# Reshaping a nanobody against a peptidase A2 domain

The nanobody covers a surface of strands and loops beside a helical stretch on a peptidase A2 domain-containing protein from Planctopirus. Much of this patch is hydrophobic, with acidic side chains and exposed backbone groups offering polar contacts. All structures and binding outcomes here are computed from models of the two proteins together, and none is measured.

Target sequence: MKGYINDRLEPVLPVYLLGNDDRSLRVEAIIDTGCTTYLVLDHGVIQELGLSPIGTGQYLTADGSLAIGDIFQVDVVTEFGRATVEAYGGGTTTLIGMALLAGFSLRMNIFAGGEVVLEALEDI

Starting nanobody: EVKLVESGGGLVQPGGSLRLSCAASGSVFLLVPTGWYRQTPGKQRDLVADIFPLGTTNYGDSVKGRFTISRDNTKNTVYLQMNSLKPEDTAVYYCYGRRPFRPPYWGQGTQVTVSS

Structure prediction before any mutation:
């Protein structure tokens, strides 16, 4: 999988999300290596995909404070296939957590327009 | 390396109960859906139940209402409570850890036999 470093030095990975009623959306998601969940969905993405909460949960933010958010179930599509994952709702940016990328190496050239590369690891 | 260790299988009469356990080593337990498939000889593995890290559960149609999956993050363990067991529940039960875009991890399986 390939992405890029944006002008704010954020690692972008484009992904397709599938929601209710055959809704789909291409999202320029930000990889957040400090996030150990699967996905955090911004409010606009939740509405566009027609997602309903399946519960609530707590998670730690980057500053160590507890946040409470709705939990959603969503399908993520990449060149490696389709996967159903849990996601927290909230914020203004869709974030990719480390759990989504389990079993990949991540390489980044950290400058604006730099390459972001995810390669599948062997299980040996 | 990731290891999944099943326990709790055995022989039980119809209408009985069993509790399966799957203990996981390493951090994969916290990052992936964990659950159970079952297989009878000559058949494909069928989903029994899984549980996502935040607690979302899914069940196969034939076990809904009879089986309950749960997880204990302090012990890195997933449990399958099997109630009202029927002869058709006889199978090898495999614990698995699902990665979103990588092959799952599999346990070695535990035999469950339901017979008079």
């Amino acid at each position: 999988m390939k992405g890029y470093i944006n002008d704010r030095l954020e690692p972008v990975l484009p992904v397709y999300l599938l929601g209710n009623d055959d809704r789909s959306l291409r999202v320029e998601a930000i990889i957040d290596t400090g996030c150990t969940t699967y996905l955090v969905l911004d409010h606009g993405v939740i509405q566009e995909l027609g997602l309903s909460p399946i519960g609530t949960g707590q998670y730690l933010t980057a500053d160590g404070s507890l946040a409470i958010g709705d939990i959603f179930q969503v399908d993520v599509v990449t060149e490696f296939g389709r996967a159903t994952v849990e996601a927290y709702g909230g914020g203004t940016t869709t974030l990719i957590g480390m759990a989504l990328l389990a079993g990949f190496s991540l390489r980044m050239n950290i400058f604006a327009g730099g390459e972001v590369v995810l390669e599948a690891l062997e299980d040996i | 390396e990731v290891k999944l260790v099943e326990s709790g299988g055995g022989l039980v009469q119809p209408g009985g109960s069993l509790r399966l356990s799957c203990a996981a080593s390493g951090s994969v337990f916290l990052l992936v859906p964990t659950g159970w498939y079952r297989q009878t000889p000559g058949k494909q593995r069928d989903l029994v139940a899984d549980i996502f890290p935040l607690g979302t559960t899914n069940y196969g149609d034939s076990v809904k209402g009879r089986f309950t999956i749960s997880r204990d993050n302090t012990k890195n363990t997933v449990y399958l409570q099997m109630n009202s067991l029927k002869p058709e529940d006889t199978a090898v039960y495999y614990c698995y850890g699902r990665r979103p875009f990588r092959p799952p991890y599999w346990g070695q399986g535990t035999q469950v036999t339901v017979s008079s």

Residues are numbered sequentially along each chain, without an antibody numbering scheme. Of the nanobody's three binding loops, CDR1 begins beside target Y38, CDR2 lies along the strand carrying target E86, and CDR3 reaches the hydrophobic area around target L100 and F104. Each round mutates the parent, meaning the best design so far, and is judged against it. Residues belong to the binder unless marked as the target's.

## Round 1: V32->M and P100->L

Together, V32->M in CDR1 and P100->L in CDR3 are predicted to impair binding, so the parent stays. Methionine, like valine, only grazes target Y38. Leucine keeps proline's contacts with target Y38 and L100 and adds target V85, but F52 loses that same residue and R99 loses its salt bridge to target D123. A local gain may have disturbed its neighbours, though neither mutation can be blamed alone.

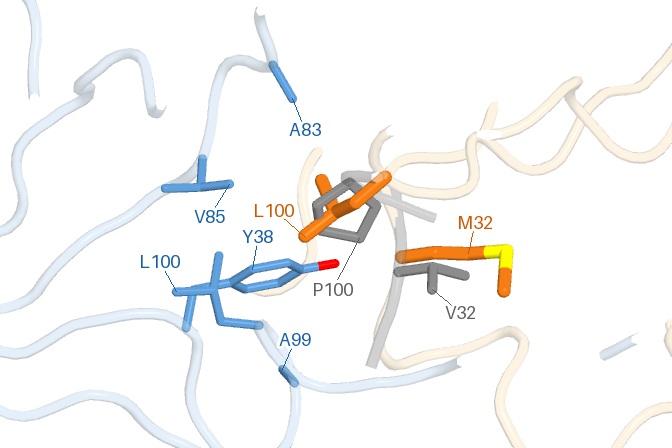
V32->M and P100->L near target Y38, V85 and L100, with old side chains gray, new ones orange and target residues blue. These views use one predicted model apiece and draw its polar contacts as dashes; the description keeps to bonds found in a majority of the models.

## Round 2: F101->L

F101->L in CDR3 impairs predicted binding and is dropped. Phenylalanine spreads across target V76, T78, F80, G81, A83, L100 and F104, whereas leucine reaches only target T78, L100 and F104. Both are hydrophobic, which suggests that the ring's size and flat shape matter.

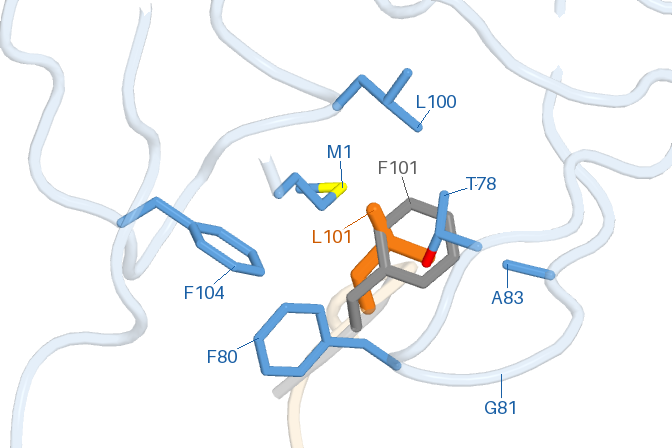
F101->L among target T78, F80, A83, L100 and F104.

## Round 3: F52->T and R102->I

With F52->T in CDR2 and R102->I in CDR3, binding is predicted to be severely impaired, and both are discarded. In the parent, F52 lies on target T84, V85 and E86, while R102 rests against target G103, F104 and A120 and hydrogen-bonds to the backbone of target L121. An isoleucine side chain cannot make that bond, but the mutant has no reliable modelled placement, so the cause is uncertain.

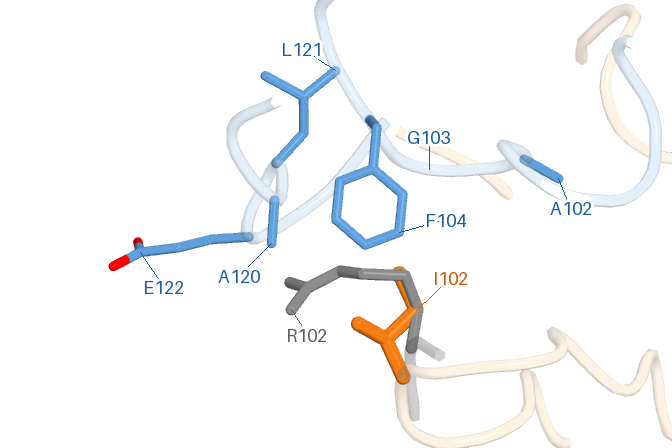
R102->I beside target G103, F104, A120 and L121.

## Round 4: P100->V

P100->V is predicted to impair binding greatly, and proline stays. It normally touches target Y38 and L100; the valine variant cannot be positioned with confidence. Since the pair containing leucine here also fared poorly, proline's constraint on the loop backbone may matter more than hydrophobicity alone.

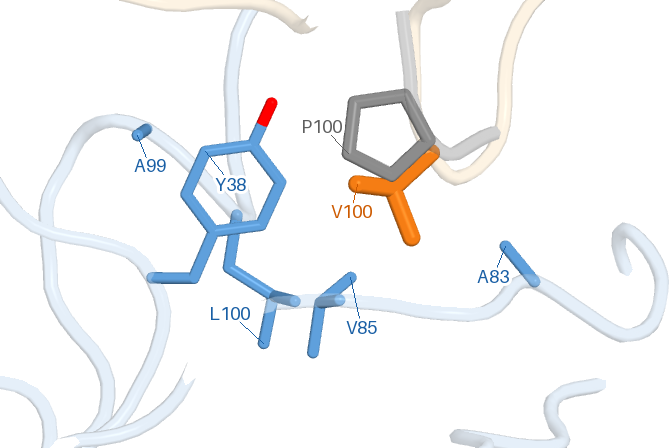
P100->V with target Y38, V85 and L100.

## Round 5: L31->Y and R102->L

Combining L31->Y in CDR1 with R102->L is expected to impair binding, so neither is kept. Tyrosine preserves the backbone hydrogen bond to target Y38 but gives up packing on target A99. L102 still touches target G103 and F104, without arginine's bond to target L121, and R99's salt bridge disappears. Either mutation could be responsible.

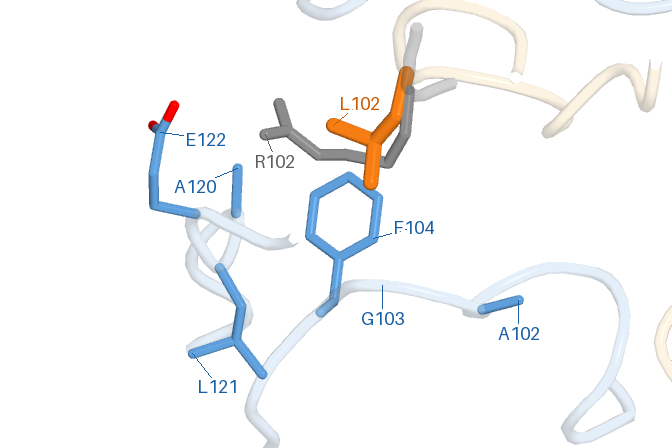
R102->L next to target G103, F104 and L121.

## Round 6: F52->V

F52->V leaves predicted binding about the same, and the parent is retained. Valine keeps only target E86 from the ring's footprint. Elsewhere, L54 gains target T37 and A87, and R98 bonds to the backbone of target T84, while L31 and L54 lose backbone hydrogen bonds. These changes may offset each other, making an aromatic ring dispensable here.

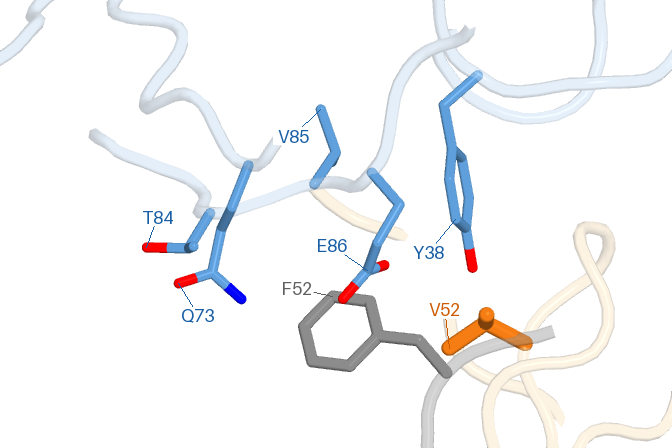
F52->V by target T84, V85 and E86.

## Round 7: F52->L and F101->H

The pair F52->L and F101->H is predicted to impair binding sharply and is rejected. It replaces the phenylalanines lying on the target's E86 strand and on the patch around target F104. No dependable complex emerges, so contacts cannot divide the effect between them.

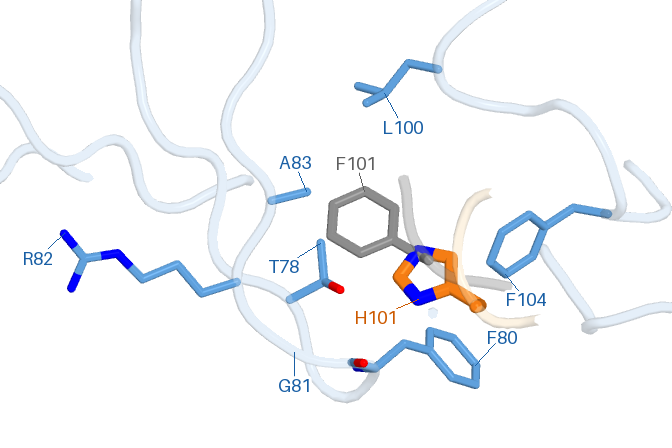
F101->H near target T78, F80, L100 and F104.

## Round 8: F101->H

On its own, F101->H is predicted to impair binding, so phenylalanine remains. The mutant's placement is again uncertain, but a smaller, more polar ring plausibly suits the hydrophobic patch poorly. The setback is milder than in round 7, suggesting that F52->L added a cost there, even though valine alone was tolerated at that position.

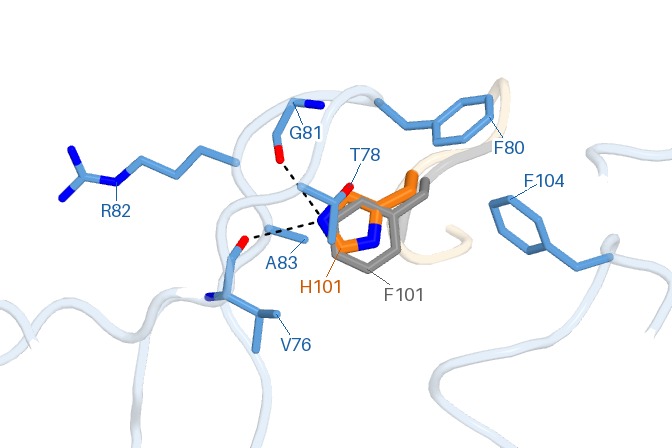
F101->H amid target V76, F80, A83 and F104.

## Round 9: P53->I and R102->K

Introducing P53->I in CDR2 with R102->K impairs modelled binding, and the parent stands. Isoleucine retains target Y38 and adds a backbone hydrogen bond to target E86. Lysine bonds to the backbones of target L121 and I124 but no longer packs against target G103 or A120. The loss of L31's hydrogen bond and R99's salt bridge may help outweigh the new bonds.

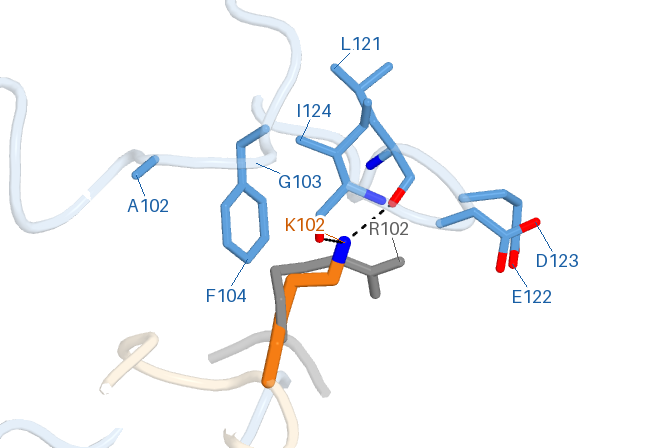
R102->K alongside target F104, L121 and I124.

## Round 10: R102->Y

R102->Y is predicted to improve binding and enters the parent. Tyrosine keeps the packing on target G103 and F104 and the bond to target L121, while adding a bond to the backbone of target G103 and contact with target E122 and I124. R99 switches its salt bridge to target E122, and T56 bonds to target Q73. A broad ring that can also hydrogen-bond may suit this edge of the site in the current pose.

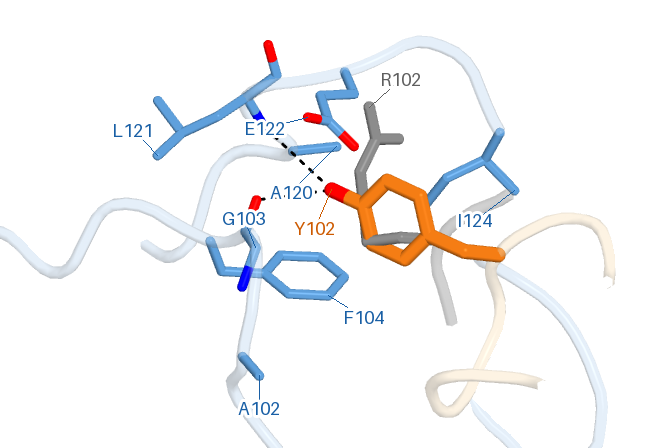
R102->Y with target G103, F104, L121, E122 and I124.

## Round 11: R99->H and F101->Y

The CDR3 mutations R99->H and F101->Y together improve predicted binding, and both carry forward. Histidine trades the salt bridge for packing on target Y38 and L100 and hydrogen bonds to the backbones of target A99 and L100. Tyrosine keeps target T78, L100 and F104, leaves the target's F80 to A83 segment, and reaches target M1.

The whole nanobody shifts, with R98 now bonding to the backbone of target F80 and touching target A83. The benefit may come from this new seating, and cannot be assigned to either mutation alone.

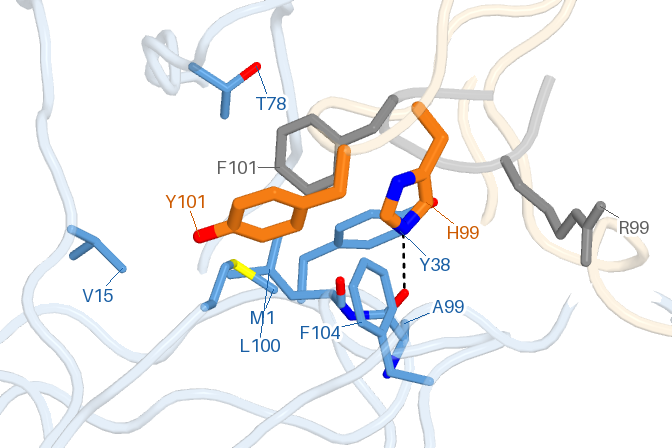
R99->H and F101->Y among target M1, Y38, A99, L100 and F104.

## Round 12: V32->S

With V32->S, binding is predicted to improve, giving a new parent. Where valine hardly reached target Y38, serine sits against it and hydrogen-bonds to the backbone of target T84. P53 regains target Y38, and the backbone bond to that residue passes from L31 to L30. A small polar side chain may let CDR1 settle closer.

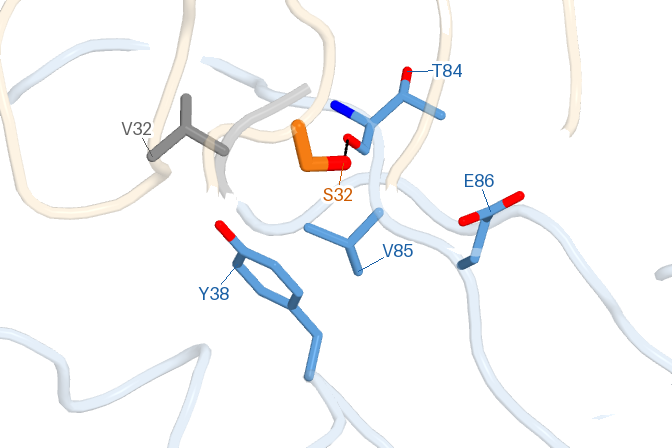
V32->S near target Y38 and T84, with the old binder laid onto the new pose.

## Round 13: P33->A and Y102->R

P33->A in CDR1 and the reversion Y102->R are jointly predicted to improve binding, and both are adopted. Neither residue at position 33 touches the target steadily. Arginine bonds to the backbones of target G103 and L121, replacing tyrosine's current contacts with target A102 and F104. S27 and L30 engage target I124, although S32 loses its bond to target T84.

This need not contradict round 10. The pose has since moved, and removing proline may relax CDR1, but the two contributions are not separated.

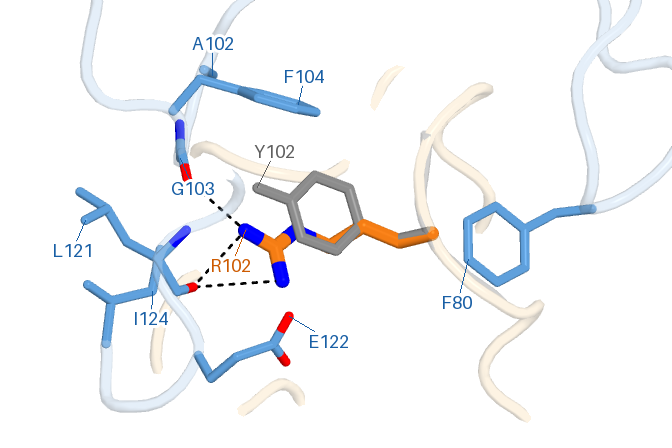
Y102->R beside target A102, G103, F104 and L121.

## Round 14: H99->M

H99->M is predicted to impair binding severely, so histidine stays. Methionine abandons the hydrogen bonds to the backbones of target A99 and L100 and touches target I124 instead, while S27 and L30 lose their hold on that residue. Histidine's polar ring probably anchors CDR3 in a way that a flexible hydrophobic chain cannot.

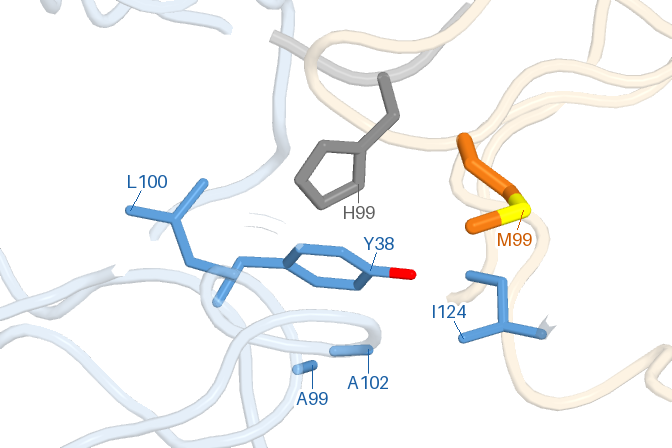
H99->M with target A99, L100 and I124.

## Round 15: S32->V and Y101->F

Making the reversions S32->V and Y101->F has little net effect on predicted binding, and the parent is unchanged. Valine adds target V85, and phenylalanine adds target L13 and L118. However, the hydrogen bonds from L31 to target Y38 and from H99 to target A99 are lost. Extra packing may balance the lost polar contacts.

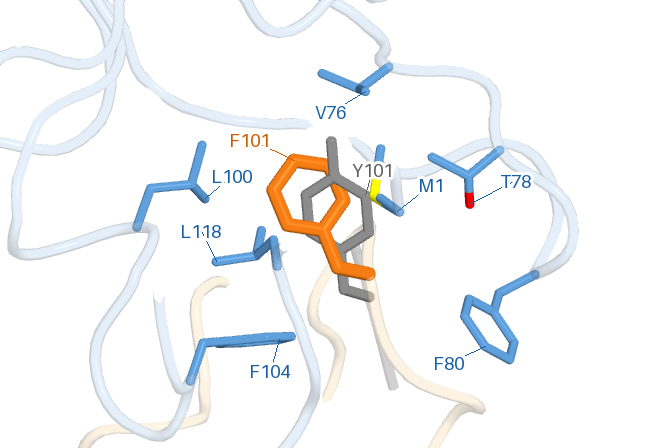
Y101->F among target M1, T78, L100, F104 and L118.

## Round 16: L30->M

L30->M in CDR1 is predicted to leave binding essentially unchanged and is not adopted. Leucine touches target A102 and I124, whereas methionine keeps only the latter. The missing contact seems to matter little.

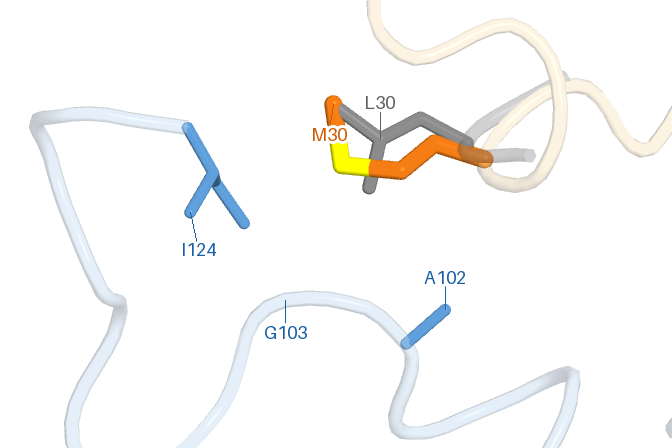
L30->M near target A102, G103 and I124.

## The resulting design

The best design is the parent from round 13, which is predicted to bind far better than the start and has a confidently modelled interface. It carries V32->S, P33->A, R99->H and F101->Y, with position 102 back at arginine.

Final nanobody: EVKLVESGGGLVQPGGSLRLSCAASGSVFLLSATGWYRQTPGKQRDLVADIFPLGTTNYGDSVKGRFTISRDNTKNTVYLQMNSLKPEDTAVYYCYGRHPYRPPYWGQGTQVTVSS

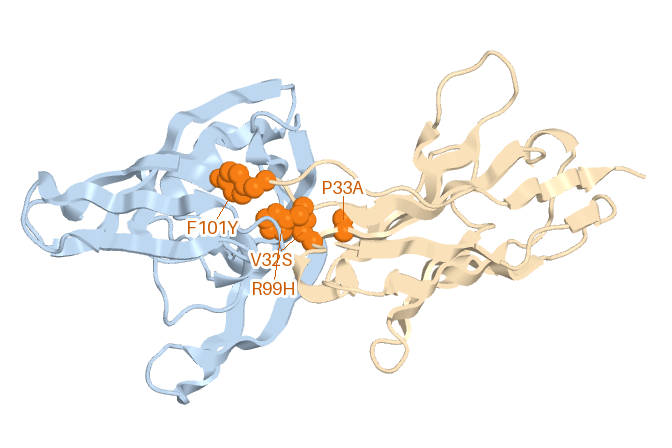
The final complex, with the target pale blue, the binder pale orange and side chains that differ from the start as orange spheres.

## What this target wants

The predictions favor a CDR3 that combines hydrophobic packing with hydrogen bonds to the target's backbone. That means histidine at 99 against target A99 and L100, proline at 100, and phenylalanine or tyrosine at 101 against target T78, L100 and F104. Position 102 does best with arginine or tyrosine bonding to the backbone near target G103, the choice apparently depending on context.

In CDR1, the predictions favor a small polar serine at 32 beside target Y38, though valine is tolerated when paired with F101. Alanine at 33 is supported only alongside the return to R102. In CDR2, L54, G55 and T56 hydrogen-bond to target E86 in both the starting and final models but are never mutated, while position 52 accepts phenylalanine or valine.

The models argue against methionine at 99, valine at 100, and leucine or histidine at 101. Aliphatic residues at 102 also look unfavorable, though that evidence comes only from paired mutations.